Researcher: The surface this nanobody covers is a patch of helices and neighbouring loops on a CPCC family cysteine-rich protein from Serratia entomophila.

The target is: MKIEFTYSEVVDFLSSYNMFSLKPNERTRVLFENGVIDSDDVALAKKQEFNLEIKDAYIISPLIINKYLEHEVEVITGNSIEIIDHKDEDIHGLACNACNYVVFESKEDAFFEVCPVCGWQNDGSDPNDHSSANKTVMHEYIKSMEFKKLISEGEGMYKRVNVPLIP

The starting nanobody is: QVQLVESGGGLVQAGGSLRLSCAASGIPIRVYDMAWYRQDPGKQRALVARITNDGDTLYDDSVKGRFTISRDNAKNTVHLQMNSLKPEDTAVYYCNAVRPLFNLEYWGQGTQVTVSS

Computed backbone of the complex, before any changes:
């Protein structure tokens, strides 16, 4: 039996869990790197006024599928849950040309962006042509140990399509 | 504050075995993917073995059948059982923890493994 939640409830829970889980030195690093505080002083980073900044530094992509998020909740809580909205058919985006995971929300978001799953920078290169941005050919990259490692890490996180639709 | 502490390294003769342990504090490993990496002098760290929070494993081809990664979420530890050791297994071994949803990553300080011929 699965307890039902909305997508919004689950995302808020996971983001809050992460915010509560960060140690003071990690909060300091994130706030300093993001330019929110001028020094890496833990006494500044501990203050409640920065909680929203911390939460916003770890935005969960709307393209991540419910099954992955449901699993993350189950690992934390031990409860089986079901997200009642944000179904796979409601998720729309563009696939990375190298790994075919749907990781970009639009053409504008995909433009020269690095895929969060496989690390390929989507520069519009033909799979058989050398990509200056990636310093290799796409078909050689997808055979590499680095690609295999990254794919195994990201498996089950995003929808995957057989053919990218990026023109 | 988050710490991964490796132990169990040392000197062993070729053909022998070692068991590496990684004790984590400051994070609950049950939500993390855990891994062992090695570093040879003058080279970048290379993946040896990884175990996901679901228990799925991935091994470098050079260690398949000889090394086994395992996790104990209750004790917050990860292990690498290293059997049939060869001199080329000599390296510093590092524990690694990754949480992909939030792009969090932690490293241990490393433990030396030396395999004599």
């Amino acid at each position: 039996m699965k307890i039902e939640f909305t997508y919004s409830e689950v995302v808020d829970f996971l983001s809050s869990y992460n915010m509560f889980s960060l140690k003071p030195n990690e909060r300091t690093r994130v706030l300093f790197e993001n330019g929110v505080i001028d020094s890496d002083d833990v006494a500044l980073a501990k203050k409640q006024e920065f909680n929203l900044e911390i939460k916003d530094a770890y935005i969960i992509s709307p393209l991540i599928i419910n099954k992955y998020l449901e699993h993350e909740v189950e690992v934390i809580t031990g409860n089986s849950i079901e997200i009642i909205d944000h179904k796979d058919e409601d998720i729309h985006g563009l696939a990375c040309n190298a790994c075919n995971y749907v990781v970009f929300e639009s053409k504008e978001d995909a433009f020269f962006e690095v895929c969060p799953v496989c690390g390929w920078q989507n520069d519009g290169s033909d799979p058989n042509d050398h990509s200056s941005a990636n310093k290799t050919v796409m078909h050689e990259y997808i055979k590499s140990m680095e690609f295999k490692k990254l794919i195994s890490e990201g498996e089950g996180m995003y929808k995957r399509v057989n053919v990218p639709l990026i023109p | 504050q988050v710490q991964l502490v490796e132990s169990g390294g040392g000197l062993v003769q070729a053909g022998g075995s070692l068991r590496l342990s990684c004790a984590a504090s400051g994070i609950p490993i049950r939500v993390y993917d855990m891994a062992w990496y090695r570093q040879d002098p003058g080279k970048q760290r290379a993946l040896v073995a990884r175990i996901t929070n679901d228990g799925d494993t991935l091994y470098d081809d050079s260690v398949k059948g000889r090394f086994t990664i395992s996790r104990d979420n209750a004790k917050n530890t990860v292990h690498l059982q290293m059997n049939s050791l060869k001199p080329e297994d000599t390296a510093v071994y590092y524990c690694n923890a990754v949480r992909p949803l939030f792009n969090l990553e932690y490293w241990g300080q490393g433990t030396q493994v030396t395999v004599s011929s």

Modeller: Every verdict on binding here comes from a prediction, as does every structure; nothing is measured. Numbering is sequential along each chain, with no antibody scheme.

Researcher: In the binder's CDR3, L104 rests against target Y58. What does L104→Y do?

Modeller: It is predicted to diminish binding, so leucine stays. No reliable pose emerges; perhaps the longer tyrosine fits this spot poorly.

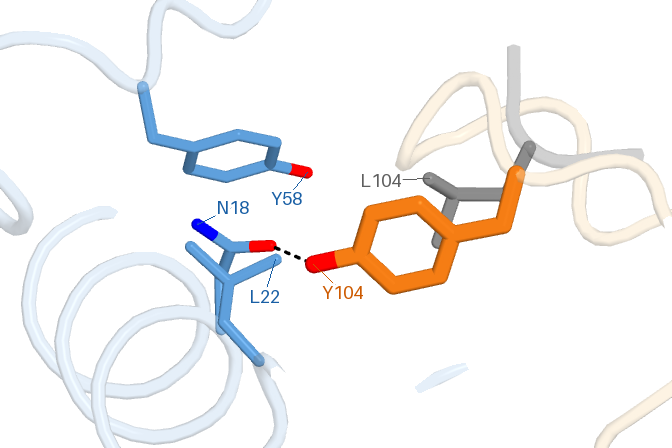
L104→Y beside target N18, L22 and Y58, with the old side chain gray, the new one orange and target residues blue. These views use one predicted model apiece and draw its polar contacts as dashes; only those that persist from model to model count as bonds in the text.

Researcher: R50 in CDR2 hydrogen-bonds to target S152 and forms a salt bridge with E153. What about R50→K?

Modeller: The variant scores about the same, and arginine stays. Lysine simply lies against target E153, suggesting those polar links are dispensable.

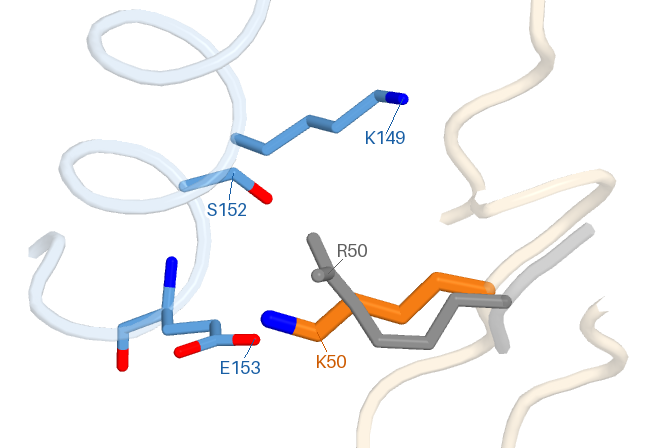
R50→K near target K149, S152 and E153.

Researcher: Take N53→L, L58→W and R99→E together. In CDR2, N53 hydrogen-bonds to target H71 and L58 grazes S152; in CDR3, R99 salt-bridges to target E72.

Modeller: That is a large predicted loss, with no dependable pose. Glutamate might repel target E72, but the three effects cannot be separated.

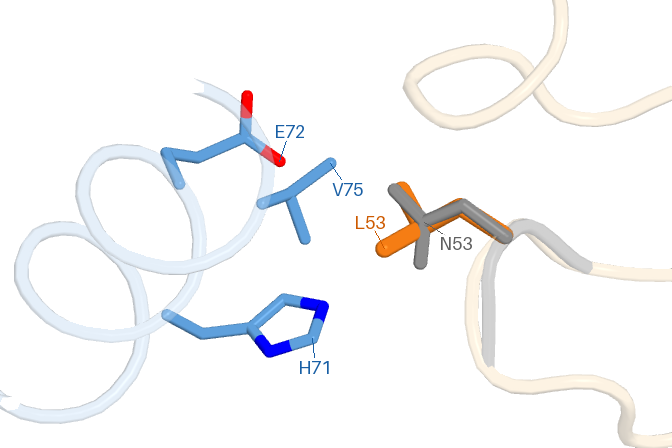
N53→L, laid onto the earlier pose, near target H71, E72 and V75.

Researcher: F102 in CDR3 nestles among target L14, S15, N18, Y58 and I60. How does F102→L fare?

Modeller: It scores far below the starting design and cannot be placed confidently. Leucine is still hydrophobic, so this pocket probably needs the size and flat face of the ring.

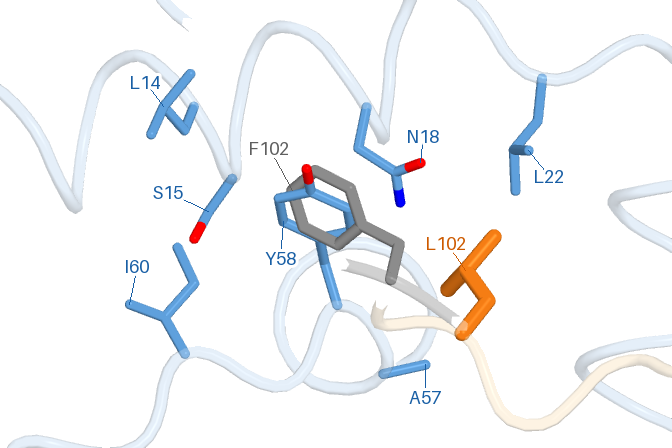
F102→L among target L14, S15, N18, Y58 and I60.

Researcher: And L101→V, F102→M and Y106→W, all in CDR3? F102 fills that pocket, L101 touches target L14, I60, Y68 and E72, and Y106 hydrogen-bonds to target E26.

Modeller: This variant is predicted to bind far worse. Its contacts are uncertain, though reshaping two packed side chains and removing the tyrosine hydroxyl could each contribute.

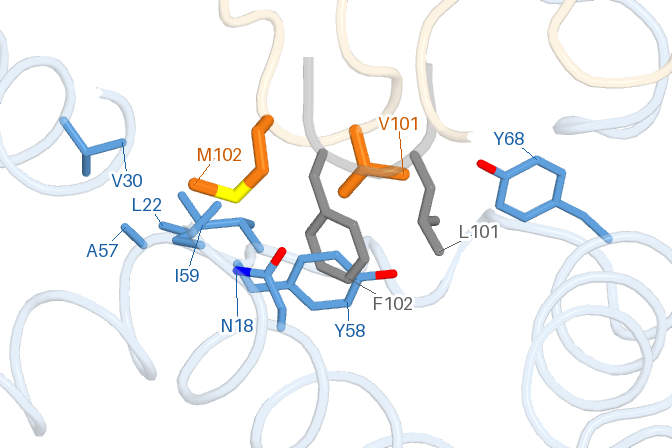
F102→M and L101→V near target N18, Y58 and Y68.

Researcher: Suppose R50→K comes with N53→K and F102→Y. The old residues meet target S152 and E153, H71, and the pocket, respectively.

Modeller: The combination is predicted to diminish binding sharply, leaving no trustworthy pose. R50→K alone is neutral, which points toward the other edits. Tyrosine's hydroxyl may crowd the pocket, but the lysine at 53 could also matter.

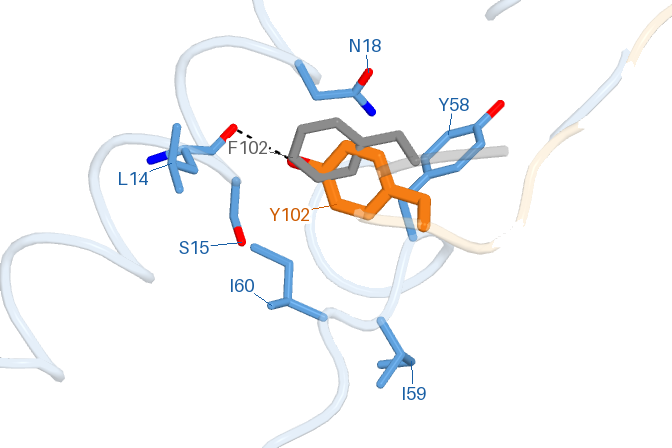
F102→Y among target L14, S15, N18, Y58 and I60.

Researcher: What about F102→I alone, in the same pocket?

Modeller: The predicted loss is large, so the starting sequence remains the working design. The pose is unresolved, but branched isoleucine, like leucine, seems a poor substitute for the ring.

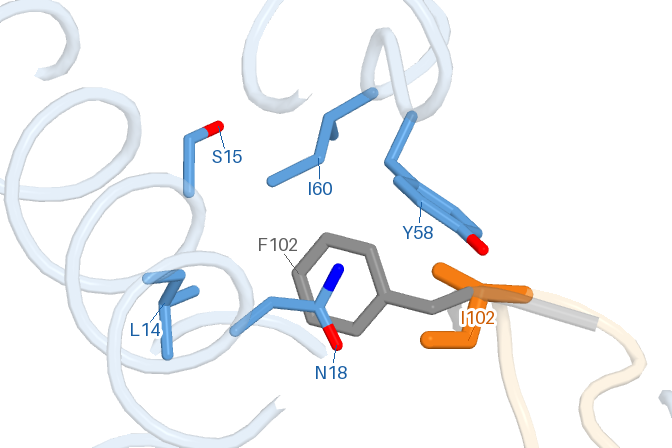
F102→I, overlaid on the earlier pose, with target L14, N18, Y58 and I60.

Researcher: Consider D54→Y in CDR2 with P100→R and L104→H in CDR3. The old residues touch target H71, M157 and Y58, respectively.

Modeller: Together they are predicted to boost binding, and all three enter the working design. Y54 still leans on target H71. R100 lies against target E153 and hydrogen-bonds to its backbone, while H104 hydrogen-bonds to target N18 and touches L22. The added hydrogen bonds may help, though no single edit can take the credit.

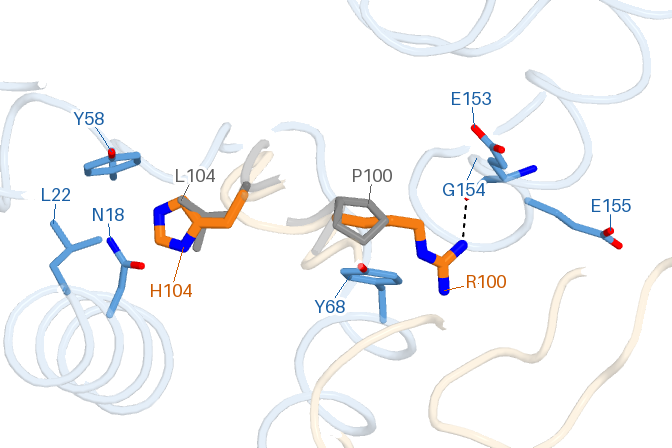
P100→R and L104→H with target N18, L22, Y58 and E153.

Researcher: How about Y54→G, L58→F and F102→H? Y54 contacts target H71, L58 brushes S152, and F102 sits among target L14, N18, Y58 and I60.

Modeller: The variant scores far below the working design, without a convincing pose. Histidine may be too polar for the pocket, and glycine removes the side chain facing target H71; either could hurt.

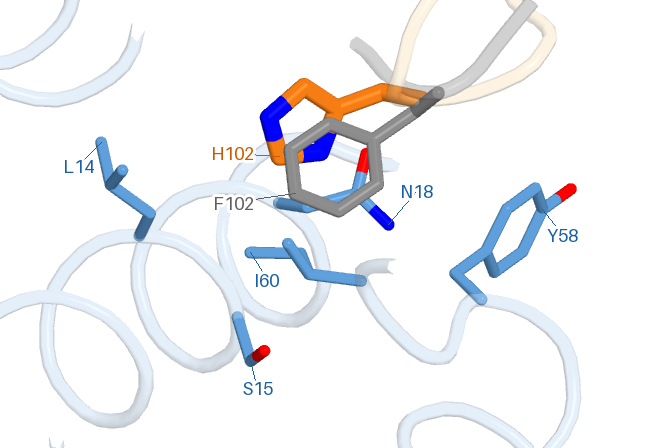
F102→H, placed on the earlier pose, amid target L14, N18, Y58 and I60.

Researcher: And R30→W, L58→R and L101→K? R30 in CDR1 hydrogen-bonds to the backbone of target V75, L58 skims S152, and L101 lies among target L14, I60, Y68 and E72.

Modeller: They are predicted to diminish binding greatly. New contacts cannot be assigned. Burying lysine's charge in mostly hydrophobic surroundings is plausibly costly, even with target E72 nearby, but that edit is not isolated.

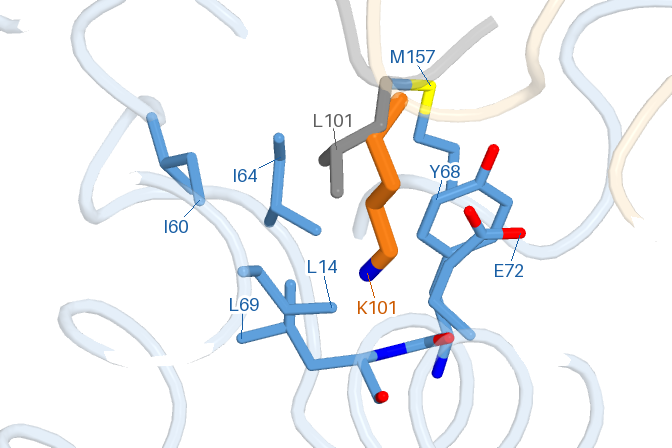
L101→K, laid onto the earlier pose, with target L14, I60, Y68 and E72.

Researcher: What happens with L58→Y, R99→F and L101→F? These residues supply the glancing contact with target S152, the salt bridge to E72 and the packing around Y68.

Modeller: A large predicted loss follows, and the working design stands. The placement is uncertain. Phenylalanine might overfill the space at 101, though the accompanying edits cloud that reading.

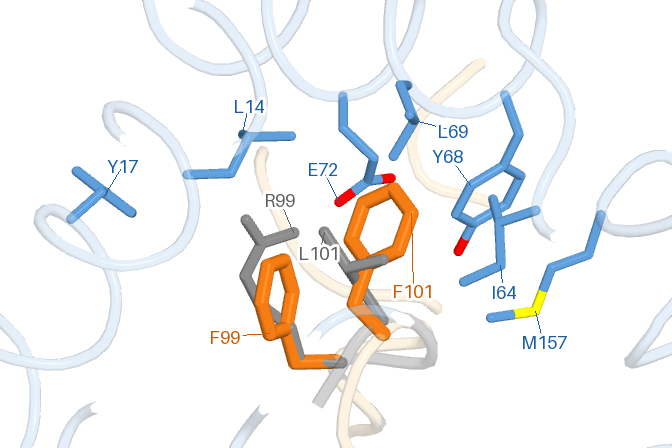
L101→F and R99→F, overlaid on the earlier pose, near target L14, Y17, Y68 and E72.

Researcher: Take N53→T, R100→P and N103→G. N53 now hydrogen-bonds to target E72 and touches V75, R100 engages target E153, and N103 in CDR3 has no lasting contact.

Modeller: This variant is predicted to bind better and becomes the working design. T53 hydrogen-bonds to target H71, the restored P100 meets target M157, and G103 still has no steady partner. Glycine and proline may suit the loop's turn, though their effects are not separated from threonine's. Arginine at 100 appears unnecessary.

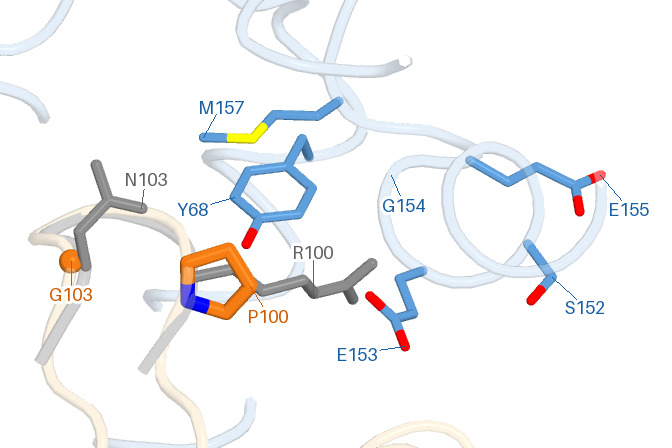
R100→P and N103→G with target Y68, E153 and M157.

Researcher: What of V31→M, Y54→Q and R99→M? V31 in CDR1 touches target V75 and I76, and Y54 meets target H71. R99 now rests on target Y17 while bridging to E72.

Modeller: It scores far below the working design, and no pose is credible. Crowding at 31, losing the ring at 54 or losing a polar partner for target E72 could be responsible.

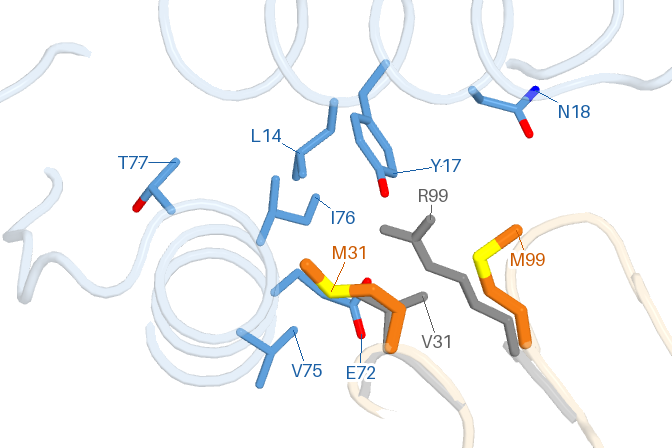
V31→M and R99→M, placed on the earlier pose, near target Y17, E72, V75 and I76.

Researcher: And R99→W alone, replacing that arginine against target Y17 and E72?

Modeller: That brings a large predicted gain, and the edit is carried forward. W99 lies against target Y17 and hydrogen-bonds to E72. Its indole probably offers a broader packing surface while retaining a hydrogen-bond donor, which glutamate, phenylalanine and methionine lack. Elsewhere, the binder's framework D60 gains a salt bridge to target K149, L101 regains target L14, and V31 loses target I76.

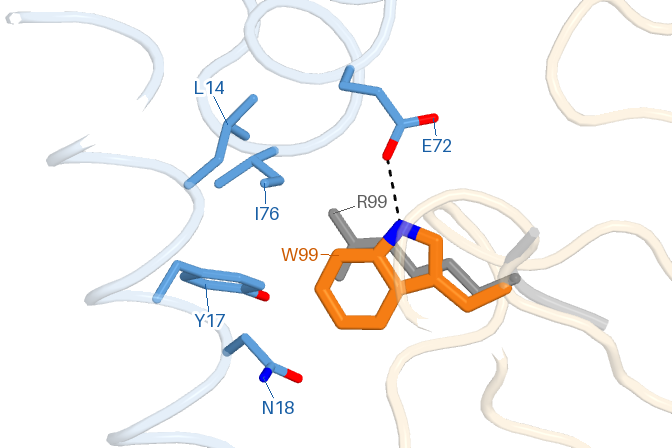
R99→W beside target L14, Y17, N18, E72 and I76.

Researcher: G26 in CDR1 hydrogen-bonds through its backbone to target K23. What does G26→L do?

Modeller: Predicted binding is essentially unchanged, so glycine stays. The bond persists, presumably because it needs no side chain. Binder R30 gains packing against target V75, while L101 loses target L14.

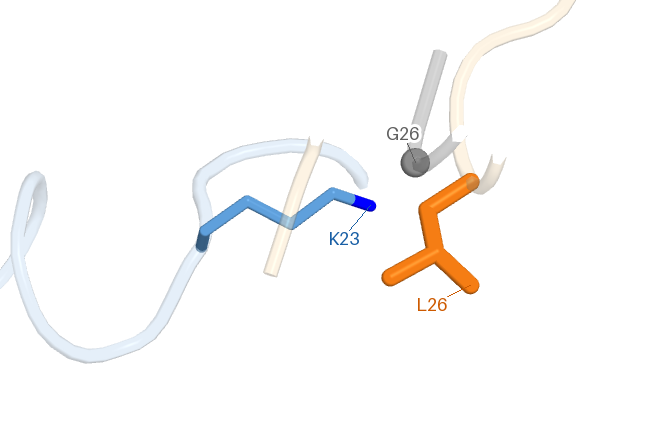
G26→L beside target K23.

Researcher: Which design is best overall?

Modeller: The one carrying N53→T, D54→Y, R99→W, N103→G and L104→H. It is predicted to bind far better than the start, with a confidently modelled interface.

Its sequence is: QVQLVESGGGLVQAGGSLRLSCAASGIPIRVYDMAWYRQDPGKQRALVARITTYGDTLYDDSVKGRFTISRDNAKNTVHLQMNSLKPEDTAVYYCNAVWPLFGHEYWGQGTQVTVSS

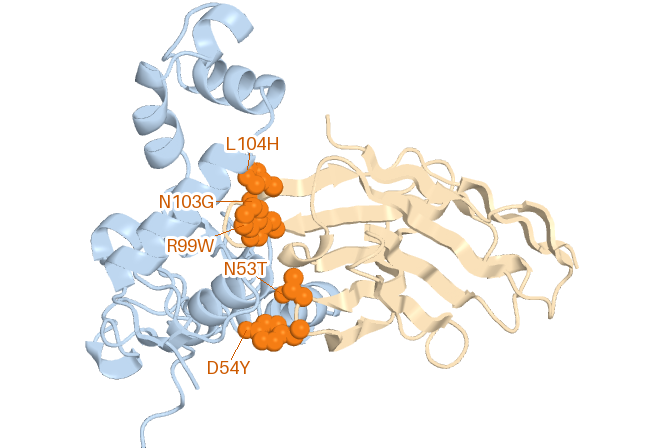
The final complex, with the target pale blue, the binder pale orange and side chains that differ from the start as orange spheres.

Researcher: What does this target want from a binder?

Modeller: The predictions favor an interface centred on CDR3. Single edits give the clearest evidence: phenylalanine at 102 for the pocket around target L14, Y58 and I60, and tryptophan at 99 for target Y17 and E72. Leucine at 101 looks worth keeping, though it changes only alongside other edits.

Around that core, with less certain individual value, binder T53, H104 and Y106 hydrogen-bond to target H71, N18 and E26, respectively. Binder Y54 adds a ring against target H71, and D60 pairs with target K149. Lysine at 50 and leucine at 26 make little difference. The predictions argue against aliphatic replacements at 102 and tyrosine at 104, and more tentatively against polar rings at 102 or a change of size or charge at 101.